The target is a YjgF-like protein from Coleophoma, or possibly one domain of it: MSLPPSTPSIETFHPAGYPAAPPNMSHVVRAGNMVYTSGQIALDLNGCIPSGFEDQVTVALENLGRCLEAAEAKVSDIVHIRYYIVDFDPTLTTQPHNKYLLKFLNGHRPCCTLVPVPYLAKSEFKFEIEAVAAISV

The starting design is a 92-residue minibinder: GGGMSREDIERGIAILEQALANARNPSAIAKDIVDVIELFGELLAKVPVSELKSDPSFDRMFEALMELRMPKSPAQVEKYLRELIEFLRENR

Folding the sequences together gives this model.
Amino acid sequence: MSLPPSTPSIETFHPAGYPAAPPNMSHVVRAGNMVYTSGQIALDLNGCIPSGFEDQVTVALENLGRCLEAAEAKVSDIVHIRYYIVDFDPTLTTQPHNKYLLKFLNGHRPCCTLVPVPYLAKSEFKFEIEAVAAISV
Amino acid sequence: GGGMSREDIERGIAILEQALANARNPSAIAKDIVDVIELFGELLAKVPVSELKSDPSFDRMFEALMELRMPKSPAQVEKYLRELIEFLRENR
């Protein structure tokens, strides 16, 4: 009978066709069965940032999906999402990001936290999302 | 291709009609509402982003789902369930 490792393995991942993470961070880290993504922003595979908020939500979610896939996690493995919105207006009767999030989650209902923020890393970014997932293998 | 399949829409309408029949039964309606929310997530996964962006009915659909989570009278529950049924019929 072998003993379990005293420290969980930590691996980093880079989604295919996705711009490299800055030198001081990784897009995705897996520690044992837990997967953590850095905040994903609306930078598409061509290096463009859409000007419209809804397009930014869509691109950020596509990037989040790529991060999960790189670490072999599915959307149904998500435990928690946290997302950040610049210029959030709580008085809107319908928040424009919600239908895209509902589509991305495909019926999955993880823990969620919304954080209105004054800025993200660049003035062009209006939406950022991070996830924690648990892989069952 | 794209969009919701006829089979998925018909299943969705059946689920919504069951919920409508239970709107005055507090113990049954809670389960039905969870089923409705999960169904719409699955349906929307099949809808192209361009359609979500261009058609305001998807915003109203999401609002109806959010309202169903909150305490309300049976008449209000029926109102939002009927809005969701109409949404699916318009997307057949």

The site is a largely helical surface of the target, including Asp55, Thr58 and the stretch from Asn98 to Lys103, flanked by loop residues Thr94 and Asn106. The binder faces it with helices 2, 3 and 4. All structures and binding effects described here are computed, and none is measured. Each round edits the best design so far, called the parent.

In round 1, should the binder carry p.Leu65Ala, its affinity for the target is predicted to fall. Leu65, in helix 4, only grazes target Leu102, yet the alanine variant cannot be placed reliably on the target. The leucine may complete a hydrophobic patch or support the binder's own fold. The edit is dropped.

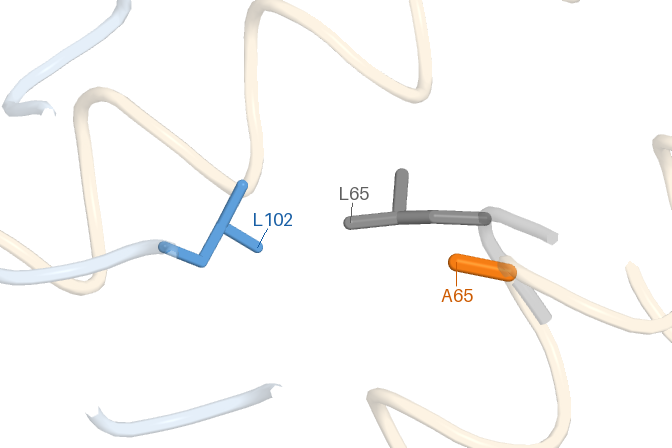
The p.Leu65Ala edit beside target Leu102, with the old side chain gray, the new one orange and target residues blue. These views use one predicted model apiece and draw its polar contacts as dashes; a bond that most other predictions lack is treated as absent in the text.

In round 2, the variant with p.Val34Ala and p.Glu42Asp behaves in the model as a compromised binder. Both positions lie in helix 2, where Val34 brushes target Arg109 and Glu42 brushes Asn106 and Gly107. With both side chains shortened, the docking becomes uncertain. Either edit could be responsible, and neither is kept.

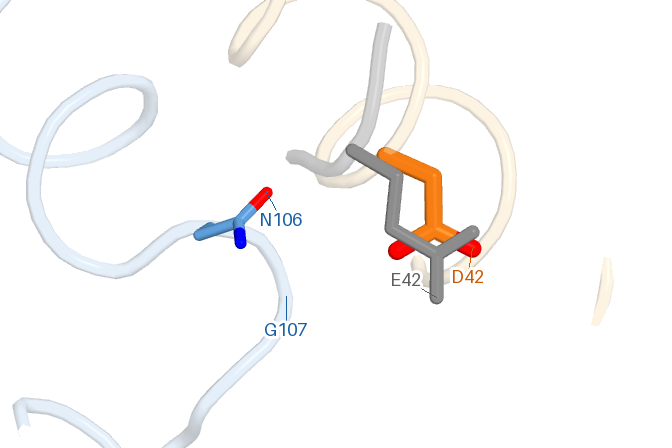
The p.Glu42Asp edit near target Asn106 and Gly107.

Round 3 examines binding for p.Glu42Gln, and the predicted result is a gain over the parent. Glutamine keeps the same light touch on target Asn106 and Gly107, so the contacts do not explain the gain. Plausibly, a neutral amide of the same length costs less than a carboxylate to shield from water beside this loop. The variant becomes the parent.

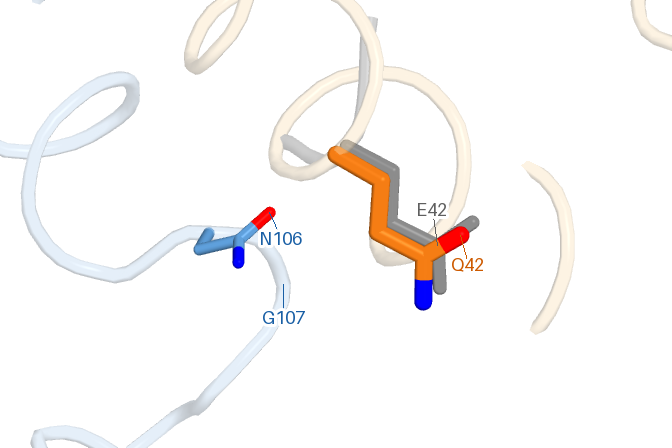
The p.Glu42Gln edit near target Asn106 and Gly107.

In round 4, the binder is changed by p.Glu38Leu and p.Lys53Val. What follows for predicted binding is severe impairment, with no dependable binding mode. In the parent, Glu38 of helix 2 skims target Gly107 and Arg109, while Lys53 of helix 3 forms a salt bridge with target Asp55. Valine cannot make that bridge, a likely cost, although the two edits are not separated. Both are discarded.

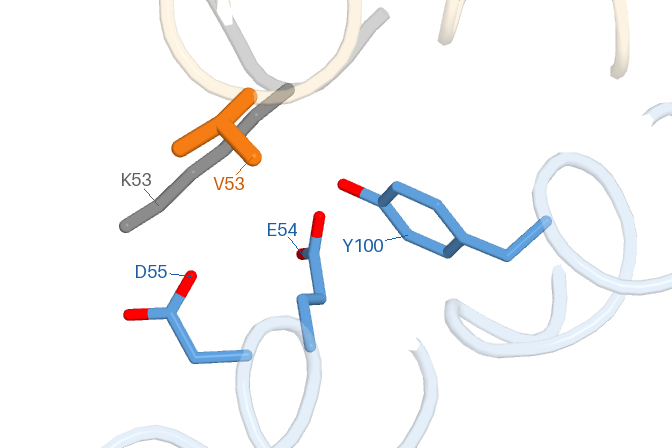
The p.Lys53Val edit with target Glu54, Asp55 and Tyr100.

Should the binder carry p.Val49Gln, as in round 5, its affinity is expected to fall sharply. Val49, in helix 3, rests against target Thr58 and Lys103, whereas the glutamine variant finds no convincing position. The spot seems to suit a compact nonpolar group better than a long polar one. The parent stands.

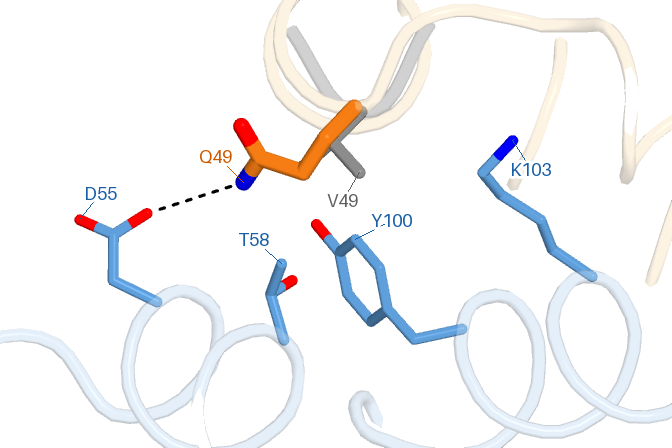
The p.Val49Gln edit with target Asp55, Thr58, Tyr100 and Lys103.

Variant p.Leu52Ala, in round 6, is modelled as a badly compromised binder. Leu52 of helix 3 nestles among target Lys99, Tyr100 and Lys103, and also makes a backbone hydrogen bond to Lys99. An aromatic ring and the hydrocarbon stems of lysines make a good seat for leucine. Alanine probably leaves it underfilled, and the complex is no longer well defined. Leucine stays.

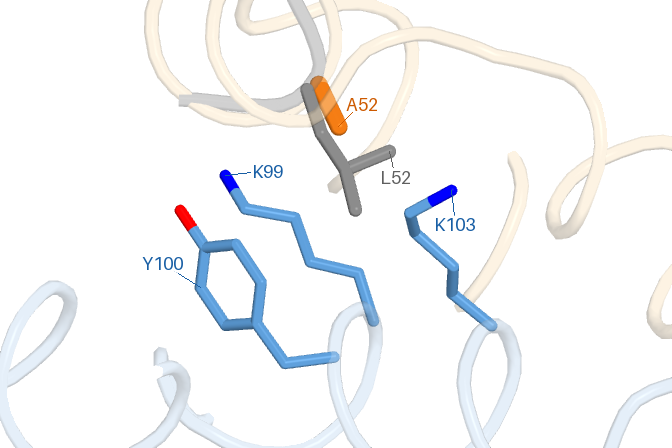
The p.Leu52Ala edit with target Lys99, Tyr100 and Lys103.

Round 7 examines p.Glu38Arg with p.Val49Pro, and the computed result is a gain in binding. Arg38 still skims target Gly107 but no longer Arg109, and Pro49 takes over valine's contacts with Thr58 and Lys103. Nearby, binder Lys53 gains a backbone hydrogen bond to Tyr100, while Leu52 loses its bond to Lys99. Proline is compact and nonpolar and may steady the start of helix 3, but the credit cannot be divided. Both edits are carried forward.

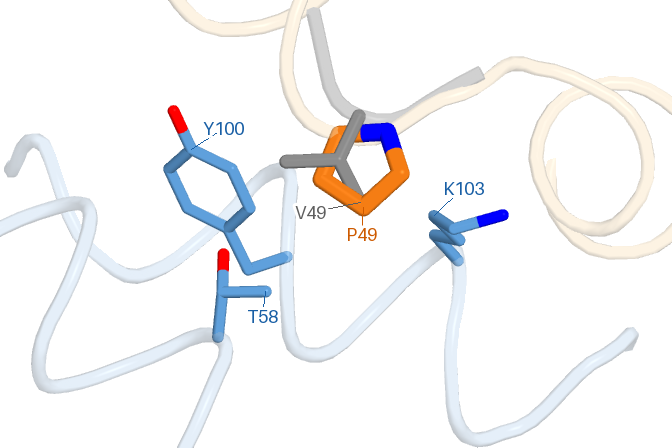
The p.Val49Pro edit with target Thr58, Tyr100 and Lys103.

In round 8, the binder is changed by p.Arg69Ser, and enhanced binding is predicted. Neither arginine nor serine at this helix 4 position keeps a lasting contact with the target, so the contacts offer no explanation. Ser69 joins the parent.

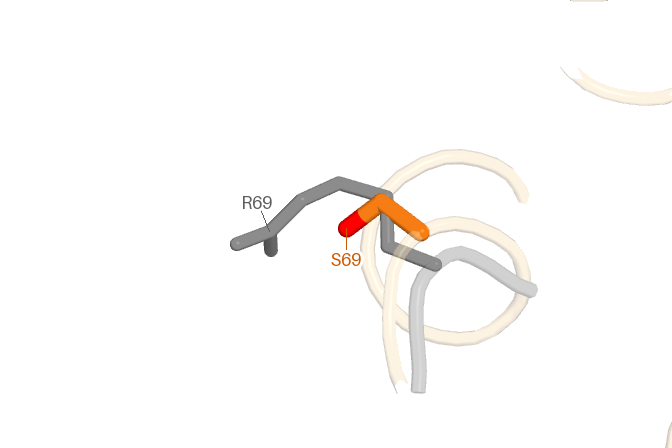
The p.Arg69Ser edit, with no target residue close enough to draw.

Should the binder carry p.Arg38Leu and p.Gly41Asp, in round 9, its predicted affinity drops steeply. In the parent, Arg38 now leans against target Gly107, and Gly41 of helix 2 lies lightly against Leu102, Lys103, Asn106 and Gly107. An aspartate could crowd this close approach and bury a charge, though the loss of arginine may also matter. The variant has no credible placement and is set aside.

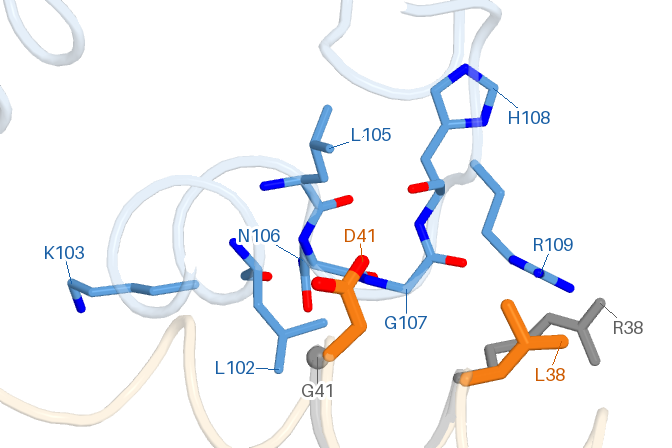
The p.Gly41Asp and p.Arg38Leu edits, laid onto the parent's pose, with target Leu102, Lys103 and Leu105 through Arg109.

The round 10 variant, with p.Lys53Ile and p.Asp59Val, behaves in the prediction as a much weaker binder whose docking is unresolved. In the parent, Lys53 pairs with target Asp55, while Asp59 of helix 4 pairs with Lys99 and touches Thr94. The hydrophobic replacements can form neither salt bridge, presumably leaving the target's charges without partners. Neither is retained.

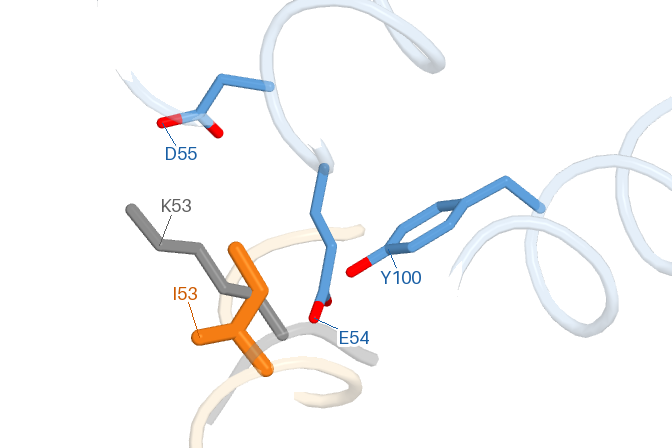
The p.Lys53Ile edit with target Glu54, Asp55 and Tyr100.

Round 11 examines p.Leu44Asn with p.Lys53Glu, and the predicted result is a large loss of binding. Leu44, in helix 2, lies against target Leu102 and Lys103, with a backbone hydrogen bond to the latter. Asparagine puts a polar group into that hydrophobic contact, while Glu53 would bring a like charge toward target Asp55. Either could explain why no stable arrangement emerges, and the parent is unchanged.

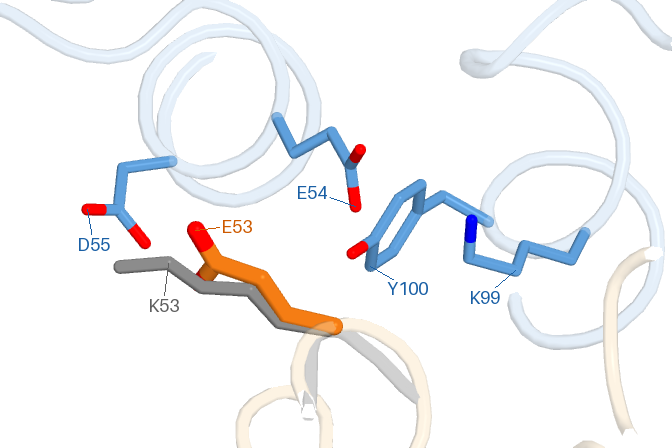
The p.Lys53Glu edit with target Glu54, Asp55, Lys99 and Tyr100.

In round 12, the binder is changed by p.Ile37Tyr and p.Leu52Glu. Strong impairment of binding is predicted, with the binder's position left in doubt. Ile37 of helix 2 just reaches target Leu102 and Arg109, and tyrosine may be too bulky there. Glutamate removes Leu52's nonpolar fit against Lys99, Tyr100 and Lys103. The outcome agrees with round 6, though it does not isolate that position. Both edits are dropped.

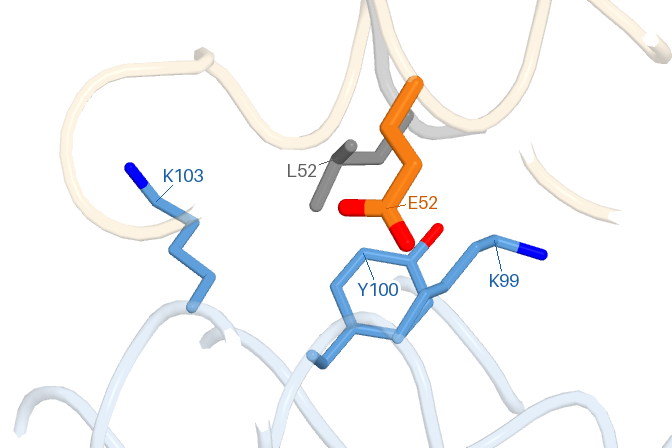
The p.Leu52Glu edit, laid onto the parent's pose, with target Lys99, Tyr100 and Lys103.

Should the binder carry p.Gln42Leu and p.Met61Asp, in round 13, its affinity is expected to fall a long way. Leu42 presses more firmly on target Asn106 than glutamine does, but no longer touches Gly107. Met61 of helix 4 rests on target Leu102, a contact that aspartate gives up. Losing this hydrophobic cover may be the greater cost, although Leu42 could contribute. Neither edit is kept.

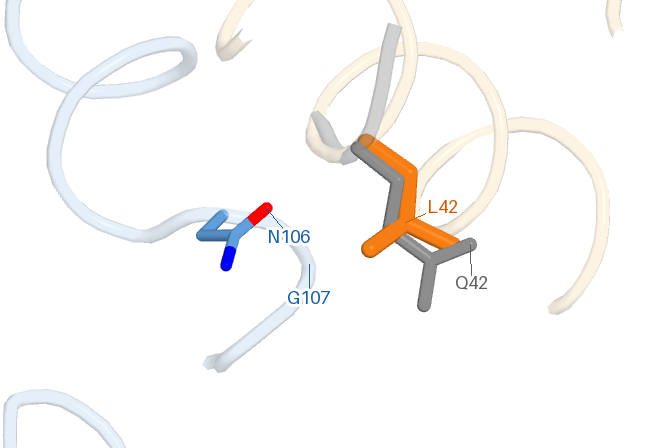
The p.Gln42Leu edit near target Asn106 and Gly107.

In round 14, the variant with p.Gly41Phe and p.Leu65Thr is modelled as a severely compromised binder that cannot be positioned with confidence. Phenylalanine adds a large ring where Gly41 approaches target Leu102 and the adjoining loop, and threonine shortens the side chain with which Leu65 reaches Leu102. Crowding and lost packing are both plausible causes. The parent stands.

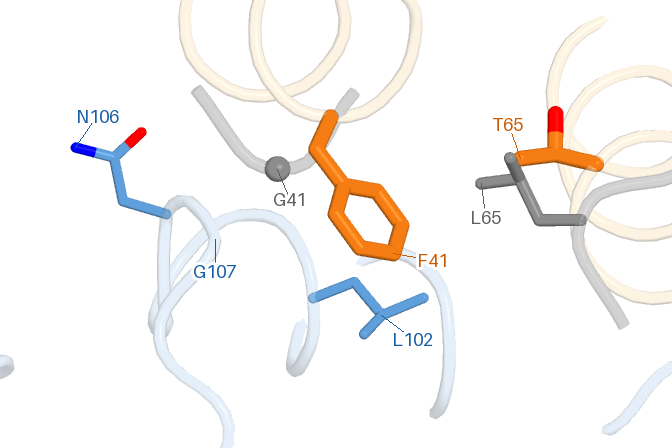
The p.Gly41Phe and p.Leu65Thr edits with target Leu102, Asn106 and Gly107.

Round 15 examines binding for p.Arg89Lys, and the computed result is near parity with the parent. This helix 5 position makes no persistent target contact with either residue, and the exchange preserves the positive charge. The edit is not adopted.

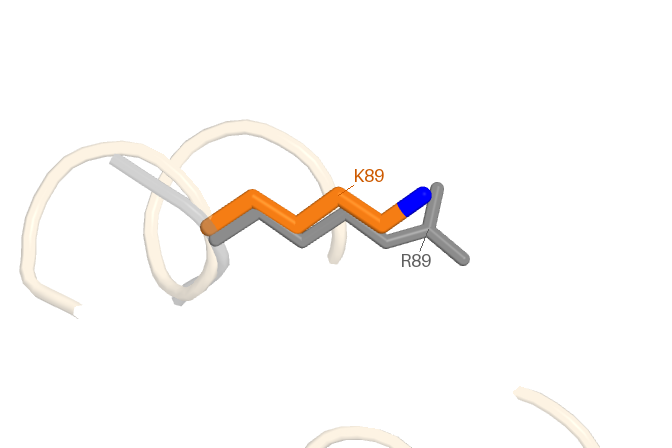
The p.Arg89Lys edit, with no target residue close enough to draw.

In round 16, the binder is changed by p.Gly1Ser and p.Met66Gln. What follows in the model is enhanced binding. Position 1 stays clear of the target. In helix 4, Met66 has no steady partner, but Gln66 hydrogen-bonds to the backbone of target Thr93, while binder Asp59 loses its contact with Thr94. A long amide suits an exposed loop backbone, making the new bond the likelier cause, though it is not tested alone. Both edits enter the parent.

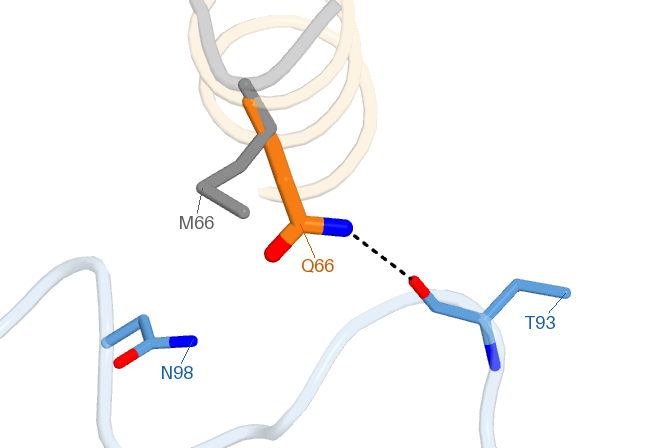
The p.Met66Gln edit with target Thr93 and Asn98.

Should the binder carry p.Ser57Ala and p.Pro71Ala, in round 17, its predicted affinity holds about steady. Neither position, in helix 4 and the following loop respectively, engages the target before or after. Binder Glu63 gains contact with target Thr94 and Asp59 loses its packing against Lys99, with little net effect. The parent is retained.

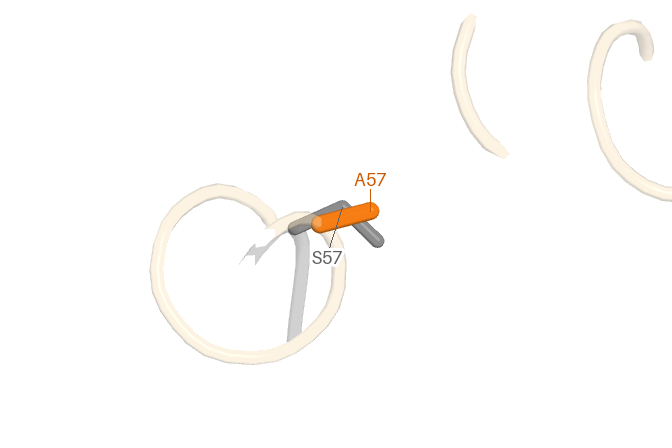
The p.Ser57Ala edit, with no target residue close enough to draw.

The round 18 variant, with p.Phe62Ala and p.Gln66Asn, behaves in the model as a weaker binder. Phe62 of helix 4 covers target Asn98 and Leu102, whereas alanine touches Lys99 instead. Asparagine, one carbon shorter than glutamine, loses the bond to Thr93. Binder Asp59 regains Thr94, apparently too little to compensate. Both edits are discarded.

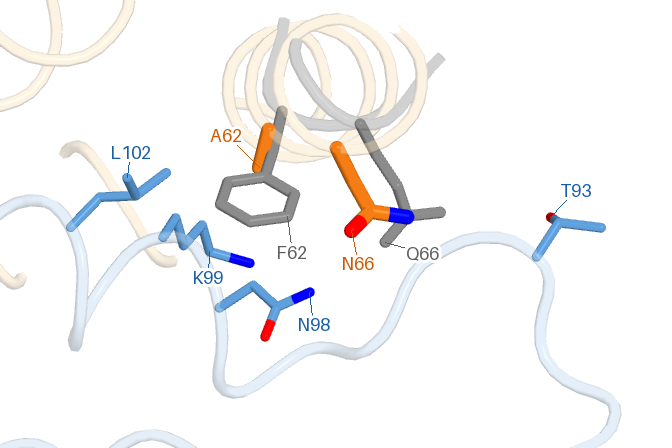
The p.Phe62Ala and p.Gln66Asn edits with target Thr93, Asn98, Lys99 and Leu102.

Round 19 examines p.Met70Gln, and predicted binding is about level with the parent. Neither side chain at this loop position holds a contact with the target, and the edit is not carried forward.

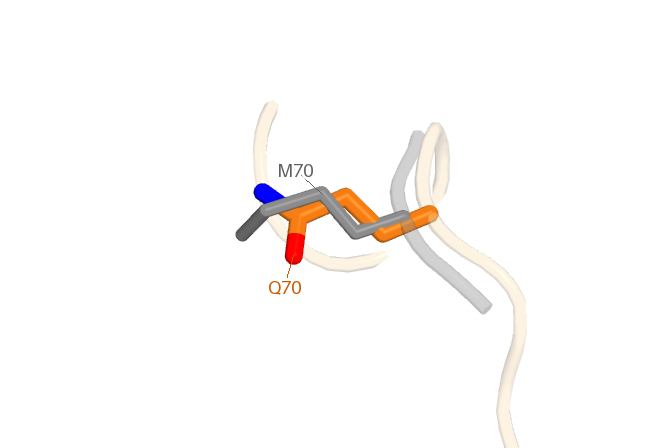
The p.Met70Gln edit, with no target residue close enough to draw.

The best design overall is the round 16 variant, carrying p.Gly1Ser, p.Glu38Arg, p.Glu42Gln, p.Val49Pro, p.Met66Gln and p.Arg69Ser. Its interface is modelled with confidence, and it is predicted to bind far better than the starting design: SGGMSREDIERGIAILEQALANARNPSAIAKDIVDVIRLFGQLLAKVPPSELKSDPSFDRMFEALQELSMPKSPAQVEKYLRELIEFLRENR

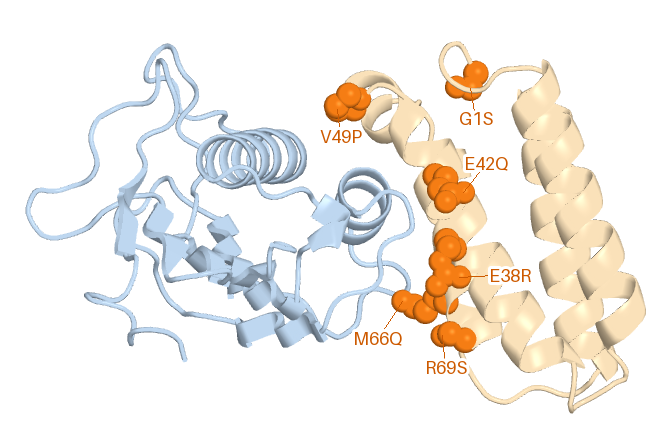
The final complex, with the target pale blue, the binder pale orange and side chains that differ from the start as orange spheres.

For this target, the predictions favor a nonpolar center around Tyr100, Leu102 and the stems of Lys99 and Lys103. The binder supplies it with Leu44, Leu52 and Phe62, supported by Met61 and Leu65, and with a compact proline or valine at position 49 against Thr58. The backbones of binder Leu44, Ala45 and Val47 hydrogen-bond to target Lys103. Around this center, the predictions favor matched charges, with binder Lys53 opposite Asp55 and Asp59 opposite Lys99. They also favor glutamine at position 42 beside Asn106, glutamine at 66 reaching Thr93, and room left by Gly41. Arg38 and Ser69 accompany predicted gains for less clear reasons.

The changes to avoid are shrinking the central hydrophobic side chains or making them polar, removing or reversing the paired charges, and adding a bulky or charged side chain at position 41. Of these cautions, those for positions 49, 52 and 65 rest on single edits, while the others are inferred from edits made in pairs.